# Reshaping a nanobody against a Treponema HigA antidote protein

The target is a HigA family addiction module antidote protein from Treponema sp., possibly a single domain of it.

Target sequence: MSGATFPSPGEILRKQFMNTRGISIYRLAKDSGIPATRVSGILRGQRKINAESALRLARYFGNDPEYWLGIQNRYDLAEERRRLTDALSKIRSVS

The starting design is a 113-residue nanobody (VHH), and its placement on the target is too uncertain to describe an interface.

Starting sequence: DVQLQASGGGSVQAGGSLRLSCVASQNIEDIPLLGWYRQVPGSQRERVALIVFETTKYAGSVEGRFTISRDNAKNSIYLQMNNLKPEDSAVYYCRAGYSGGYWGQGTQVTVSS

A model of the two together, with the target as the first chain:
């Protein structure tokens, strides 16, 4: 695991969950109740995994909603840290 | 998923304690799922205790008796098992990774009544 980047939620969902089980976008959408366009958007990085999607994905795949929210959170922070390195260095902590 | 080596199993009387250890082959600080599972022959492997990022979760049957912990500096995950019961007898497996994956060797826990 690299400390420089974190895999996108779409990459994890596709590679670690869908491909390993032969699950299509259509099947995932149908069985989880997440609209197919939203599933596709998550996979392409166009949409975030929100709380509703996290609950539905966790129920469908048999894991925890905290998993799905956590991978989204880690990805977002990793991307923003790279982008904001200089700006953040100028902020002084209050305590 | 990372390579893992579980240890610390053994035989103990009901009411006793054991501490399981699991050493990972690589850094576990950013690994989303760390945990312990157990399996009795003829049954599916069940979740015992997990750390999902910053959140700990326990199976209802072990809550209050078992404690999962981690030591990032040692790339290790632990399971402290107190007040053991015969139904806790199983092979215990640890896991670290993104989803399902390869399971290392387990460690046998046997609790005598």
């Amino acid at each position: 695991m690299s400390g420089a980047t974190f895999p996108s939620p779409g990459e994890i969902l596709r590679k670690q969950f869908m491909n390993t089980r032969g699950i299509s976008i259509y099947r995932l959408a149908k069985d989880s109740g997440i609209p197919a366009t939203r599933v596709s958007g998550i996979l392409r990085g166009q949409r975030k995994i929100n709380a509703e999607s996290a609950l539905r994905l966790a129920r469908y795949f048999g894991n925890d909603p905290e998993y799905w929210l956590g991978i989204q959170n880690r990805y977002d922070l990793a991307e923003e840290r790279r982008r904001l390195t200089d700006a953040l260095s100028k902020i002084r902590s209050v305590s | 998923d990372v390579q893992l080596q579980a240890s610390g199993g053994g035989s103990v009387q009901a009411g006793g304690s054991l501490r399981l250890s699991c050493v990972a082959s690589q850094n576990i600080e950013d690994i989303p799922l760390l945990g312990w599972y157990r399996q009795v022959p003829g049954s599916q492997r069940e979740r015992v205790a997990l750390i999902v990022f910053e959140t700990t979760k326990y199976a209802g049957s072990v809550e209050g008796r078992f404690t999962i912990s981690r030591d990032n500096a040692k790339n290790s995950i632990y399971l402290q098992m107190n007040n053991l019961k015969p139904e806790d007898s199983a092979v215990y497996y640890c896991r670290a990774g993104y989803s399902g994956g390869y399971w290392g060797q387990g460690t046998q826990v046997t609790v005598s009544s």

All structures and effects on binding here come from computer prediction, not measurement. Residues are numbered sequentially along each chain, rather than by an antibody scheme. Each design is made from, and compared with, the best so far, which I call the working design.

## 1. S99D + G100R

All told, the S99D + G100R variant is predicted to bind more strongly. The nanobody now takes a defined position, with Asp99 in CDR3 resting against the target's Phe17 and forming a salt bridge with its Arg21. The binder's Arg100 also lies near Arg21, an unpromising pairing of positive charges. Asp99 looks the likelier contributor, but this design cannot separate them. Both are carried forward.

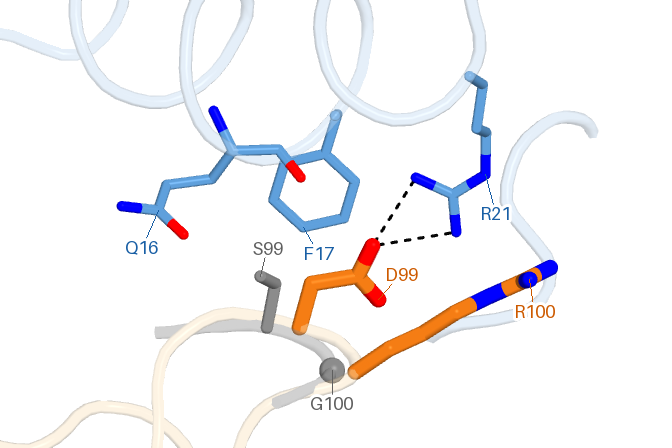
S99D + G100R beside target Gln16, Phe17 and Arg21, with old side chains gray, new ones orange and target residues blue. In every panel, a dashed line is a polar contact in that particular model; only those that persist from model to model count as bonds in the text.

## 2. Y98F

On a quick pass, Y98F looks neutral for predicted binding. Tyr98 in CDR3 lies against the target's Ile12 and Gln16 and shares a backbone hydrogen bond with its Tyr67. Phenylalanine keeps all this and adds target Phe6 and Pro7, so the hydroxyl seems dispensable in this arrangement. Tyr98 stays.

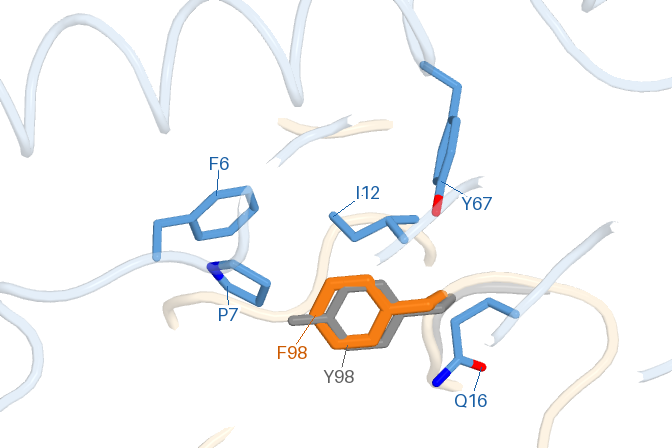
Y98F among target Phe6, Pro7, Ile12, Gln16 and Tyr67.

## 3. P32K + F53L

With P32K + F53L in place, the binder is predicted to fall far short of the working design. Pro32 in CDR1 sits against the target's Tyr67, while Phe53 in CDR2 covers its Phe6, Gly70, Ile71 and Arg74. The variant has no reliable placement. A charge beside the tyrosine or the loss of a broad ring could each disrupt this largely nonpolar patch.

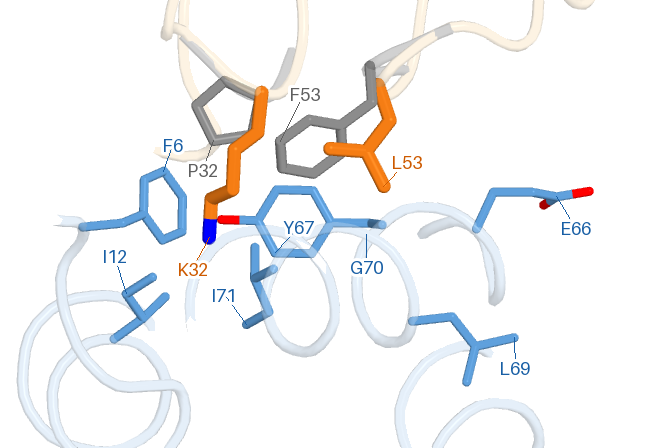
P32K + F53L overlaid on the earlier pose, near target Phe6, Tyr67, Gly70 and Ile71.

## 4. D99T

Introducing D99T is expected to lower binding sharply. Threonine cannot replace the binder's salt bridge to target Arg21, and the whole pose becomes uncertain. I infer that the carboxylate helps anchor the nanobody at this stage, perhaps also offsetting its own Arg100.

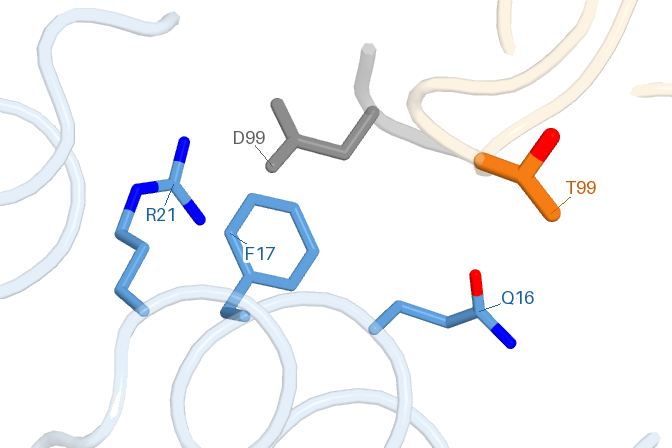
D99T beside target Gln16, Phe17 and Arg21.

## 5. T55G

For predicted binding, T55G is harmful. Thr55 in CDR2 leans against the target's Glu66, whereas glycine makes no lasting contact. The binder's Val52 loses Glu66 too, suggesting that threonine supports the surrounding loop as well as supplying surface.

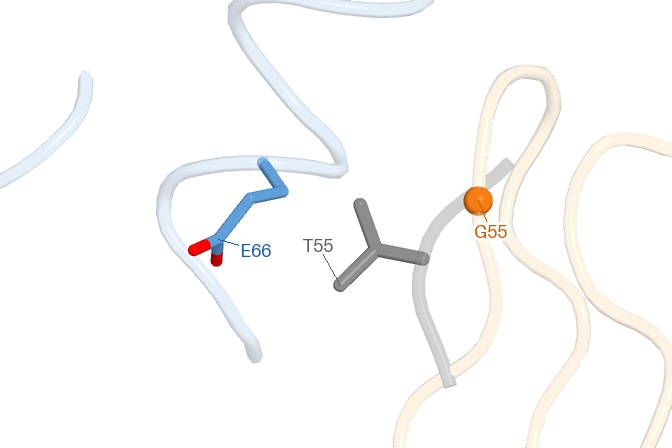
T55G next to target Glu66.

## 6. F53L + R100E

In the computational screen, F53L + R100E is predicted to weaken binding greatly. Glutamate at binder position 100 should, in principle, suit the target's Arg21 better than arginine does, yet no dependable pose survives. Losing Phe53 from the patch around target Gly70 and Ile71 is the feature shared with design 3, though neither substitution is tested alone.

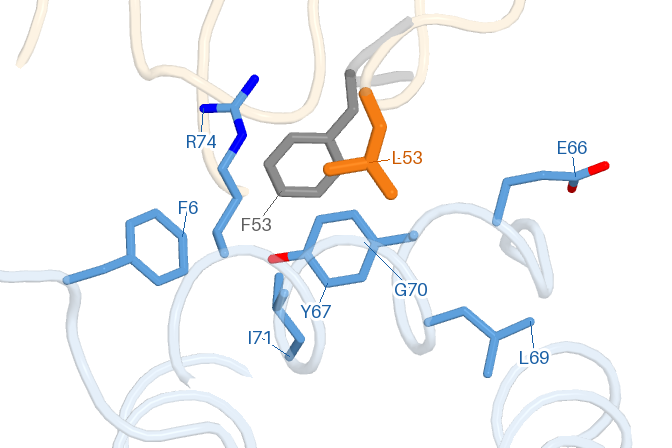
F53L overlaid on the earlier pose, near target Phe6, Gly70, Ile71 and Arg74.

## 7. R100K

Overall, the R100K variant is predicted to bind about the same. Lysine leaves a positive charge in CDR3 near the target's Arg21, so arginine's particular shape seems unimportant. Whether the charge itself costs anything remains open, and Arg100 stays.

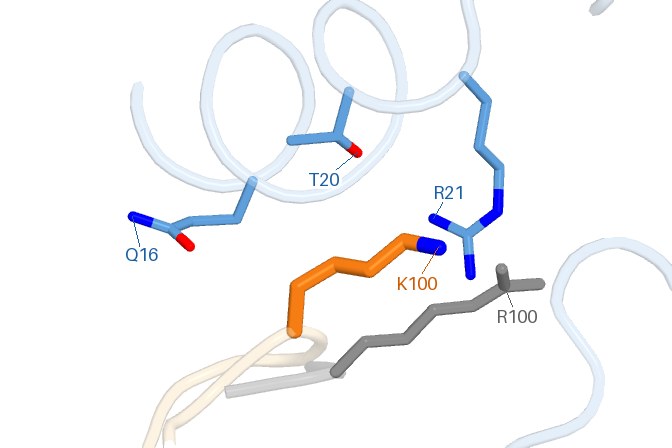
R100K near target Gln16, Thr20 and Arg21.

## 8. F53N + D99S

At first look, F53N + D99S seems to hurt modelled binding badly. Asparagine puts a small polar group where the binder's Phe53 covered nonpolar surface, and serine gives up the salt bridge to target Arg21. The nanobody can no longer be placed with confidence. Given design 4, losing Asp99 might be enough by itself.

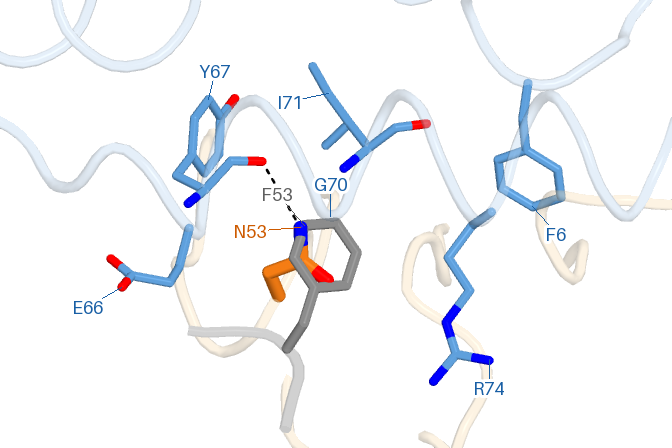
F53N near target Phe6, Gly70, Ile71 and Arg74.

## 9. L50A

With L50A in place, the binder is predicted to outperform the working design. Leu50 in CDR2 only grazes the target's Asp64, and alanine has no persistent contact, but the binder's Val52 now settles against that aspartate. Removing bulk may let the loop seat more closely. L50A is carried forward.

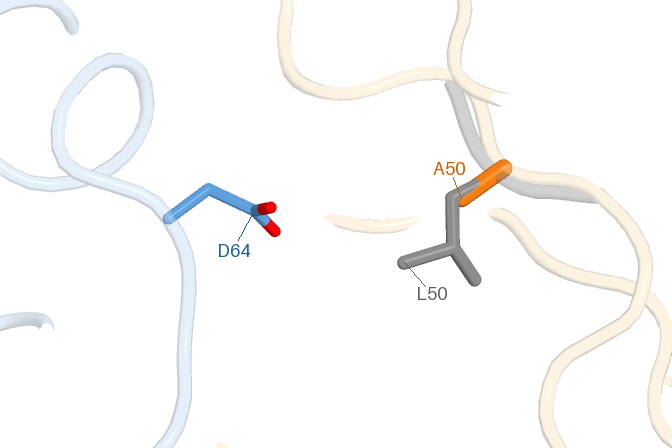
L50A beside target Asp64.

## 10. K57I

Introducing K57I should lower binding, according to the prediction. Lys57 in CDR2 lies along the target's Asp64 and Glu66, forming salt bridges with them. Isoleucine still touches Asp64 but cannot pair with either charge, and the binder's Val52 loses its new contact. This acidic patch appears to want a positive partner.

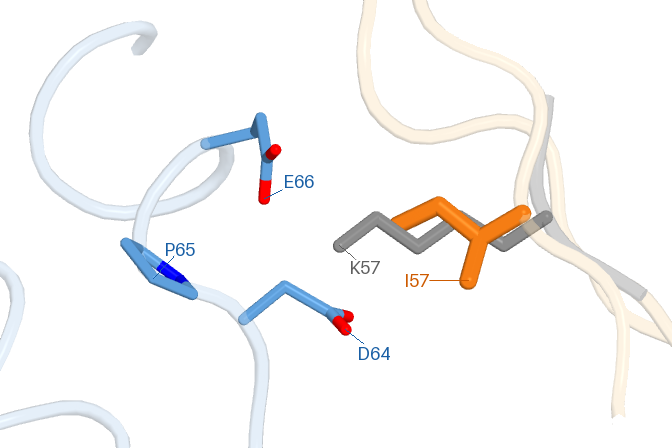
K57I beside target Asp64, Pro65 and Glu66.

## 11. E29Y

As far as computed binding goes, E29Y is inconsequential. Glu29 in CDR1 gives up a hydrogen bond to the target's Ser2, and tyrosine merely brushes its Arg74. Neither contact seems to bear much load, so Glu29 stays.

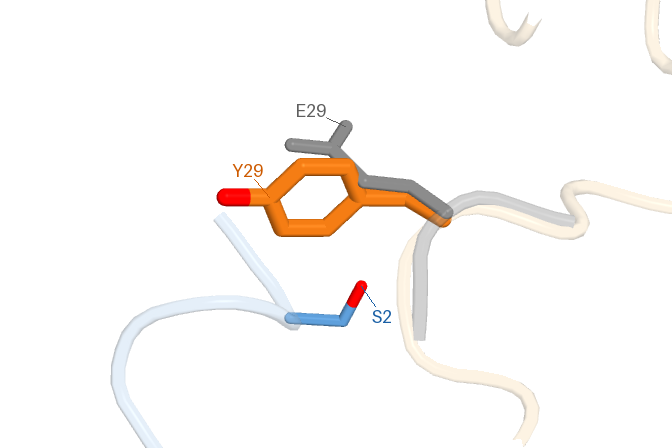
E29Y with target Ser2.

## 12. V52A + F53S

The calculation predicts that V52A + F53S weakens binding severely. In CDR2, Val52 fits against the target's Asp64, Glu66 and Tyr67, and Phe53 extends the contact from Tyr67 to Phe6, Gly70, Ile71 and Arg74. Shrinking both strips out much of the loop's nonpolar surface, plausibly explaining why no credible pose remains. Their separate shares are unknown.

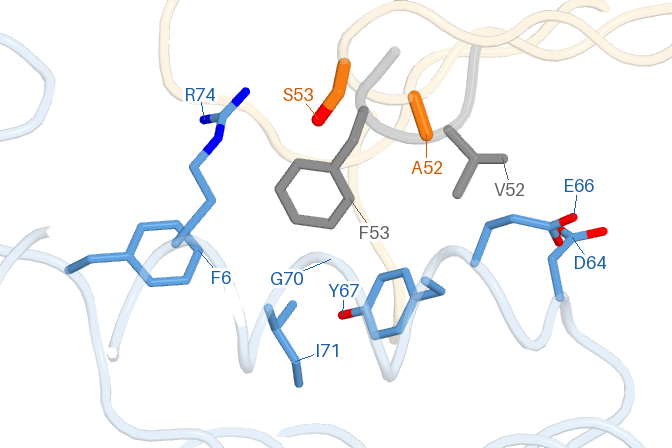
V52A + F53S overlaid on the earlier pose, near target Asp64, Glu66, Tyr67, Ile71 and Arg74.

## 13. L33M

All told, the L33M variant is predicted to bind much more strongly. Leu33 in CDR1 has no stable target contact, and methionine only just reaches the target's Asp64. The larger change is in the binder's Tyr98, which leaves target Ile12 and Gln16, lies against Asn63 and Tyr67, and hydrogen bonds to Asp64. The binder's Phe53 meanwhile lets go of target Phe6.

The gain therefore looks indirect, with flexible methionine perhaps allowing CDR3 to reseat. L33M joins the working design.

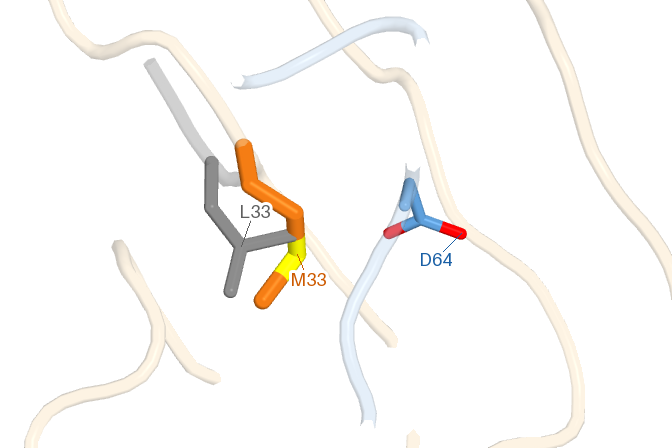
L33M near target Asp64.

## 14. D99G

A quick pass suggests that D99G hurts predicted binding. In the rearranged interface, Asp99 no longer holds any steady target contact, so its own contacts do not explain the loss. Glycine skims the target's Gln16, Phe17 and Tyr67, while the binder's Tyr98 abandons Asn63, Asp64 and Tyr67 for Phe6. The binder's Pro32 gains target Ile71 and Phe53 regains Phe6, without making up the difference. Aspartate may now help by holding CDR3 in shape.

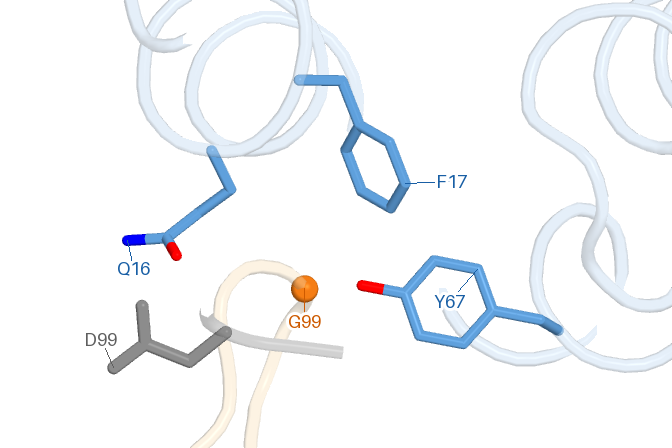
D99G with the old binder overlaid on the new pose, near target Gln16, Phe17 and Tyr67.

## 15. K57L

With K57L in place, the binder is predicted to trail the working design by a wide margin. Like isoleucine, leucine keeps contact with the target's Asp64 but forfeits the salt bridges to Asp64 and Glu66. Hydrocarbon alone seems a poor match for these carboxylates.

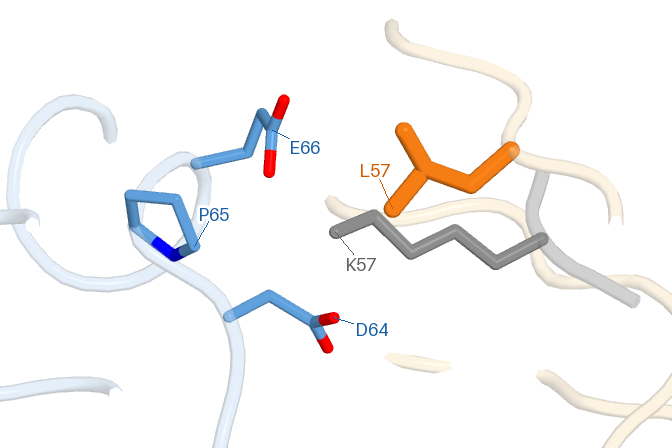
K57L beside target Asp64, Pro65 and Glu66.

## 16. G97V + D99G

Introducing G97V + D99G is expected to lower binding. Position 97 in CDR3 makes no lasting target contact as either residue, and Gly99 again only skims the surface. The binder's Tyr98 once more leaves target Asn63, Asp64 and Tyr67, now for Phe6 and Pro7. A new salt bridge from binder Glu54 to target Arg74 does not compensate. This resembles D99G alone, so valine's role is unclear.

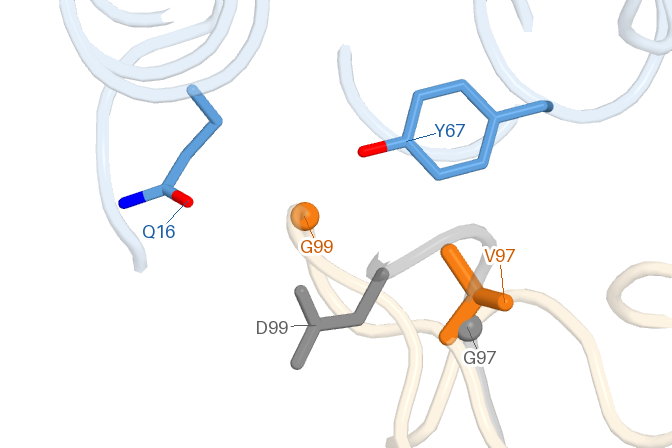
G97V + D99G with the old binder overlaid on the new pose, near target Gln16 and Tyr67.

## 17. Y98T + D99G

For modelled binding, Y98T + D99G is detrimental. Thr98 touches the target's Phe17 and Tyr67 but lacks tyrosine's contact with Asn63 and hydrogen bond to Asp64, and Gly99 stays clear of the target. The binder's Arg100 no longer sits near target Arg21, but any relief is insufficient. Since D99G is unfavorable alone, I cannot assign the loss to threonine.

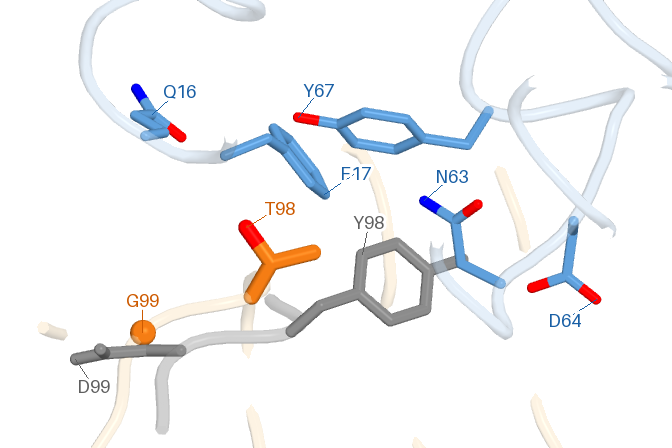
Y98T + D99G among target Gln16, Phe17, Asn63, Asp64 and Tyr67.

## 18. K57Y

In the screen, K57Y is predicted to weaken binding greatly. Tyrosine lies against the target's Asp64 and even hydrogen bonds to Glu66, but the salt bridges are gone. That a polar, neutral replacement also fares poorly points to the binder's positive charge as what matters here.

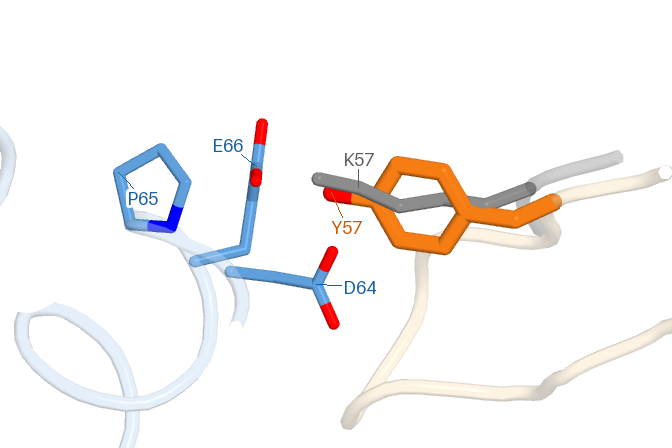
K57Y beside target Asp64, Pro65 and Glu66.

## The final design

The best design overall is design 13, carrying L33M + L50A + S99D + G100R. It is predicted to bind far better than the start, although its interface is modelled with only moderate confidence.

Final sequence: DVQLQASGGGSVQAGGSLRLSCVASQNIEDIPMLGWYRQVPGSQRERVAAIVFETTKYAGSVEGRFTISRDNAKNSIYLQMNNLKPEDSAVYYCRAGYDRGYWGQGTQVTVSS

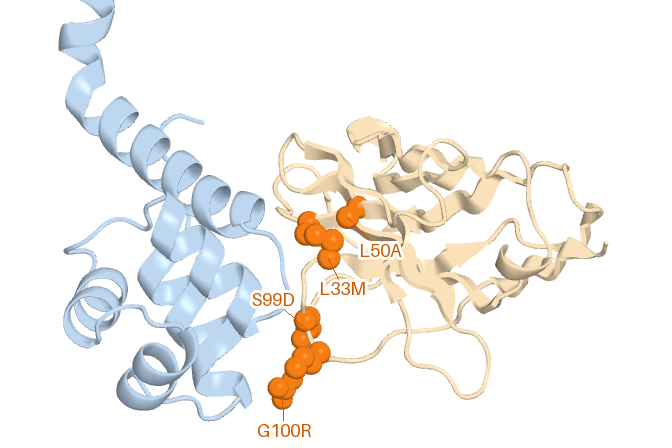
The final complex, with the target pale blue, the binder pale orange and side chains that differ from the start as orange spheres.

## What this target wants

The predictions favor positive and polar partners for the target's loop residue Asp64 and helical Glu66. The binder's Lys57 bridges to both, framework Arg47 pairs with Asp64, and Tyr98 hydrogen bonds to it, although Arg47 and that hydrogen bond are never tested in isolation. Thr55 adds useful contact with Glu66.

Along the target's helical Tyr67, Gly70, Ile71 and Arg74, the models favor nonpolar cover from binder Pro32, Val52 and especially aromatic Phe53, though these are only ever changed in pairs of substitutions. At the edge, binder Asp30 meets target Phe6 and Arg74.

Behind these contacts, the predictions prefer methionine at binder position 33, a small residue at 50 and aspartate at 99, apparently for how they seat the loops. Position 29 tolerates tyrosine and position 100 lysine, at least before L33M. They argue against neutralizing Lys57, trimming Thr55, shrinking Phe53 or replacing Asp99, even when that aspartate seems to touch nothing.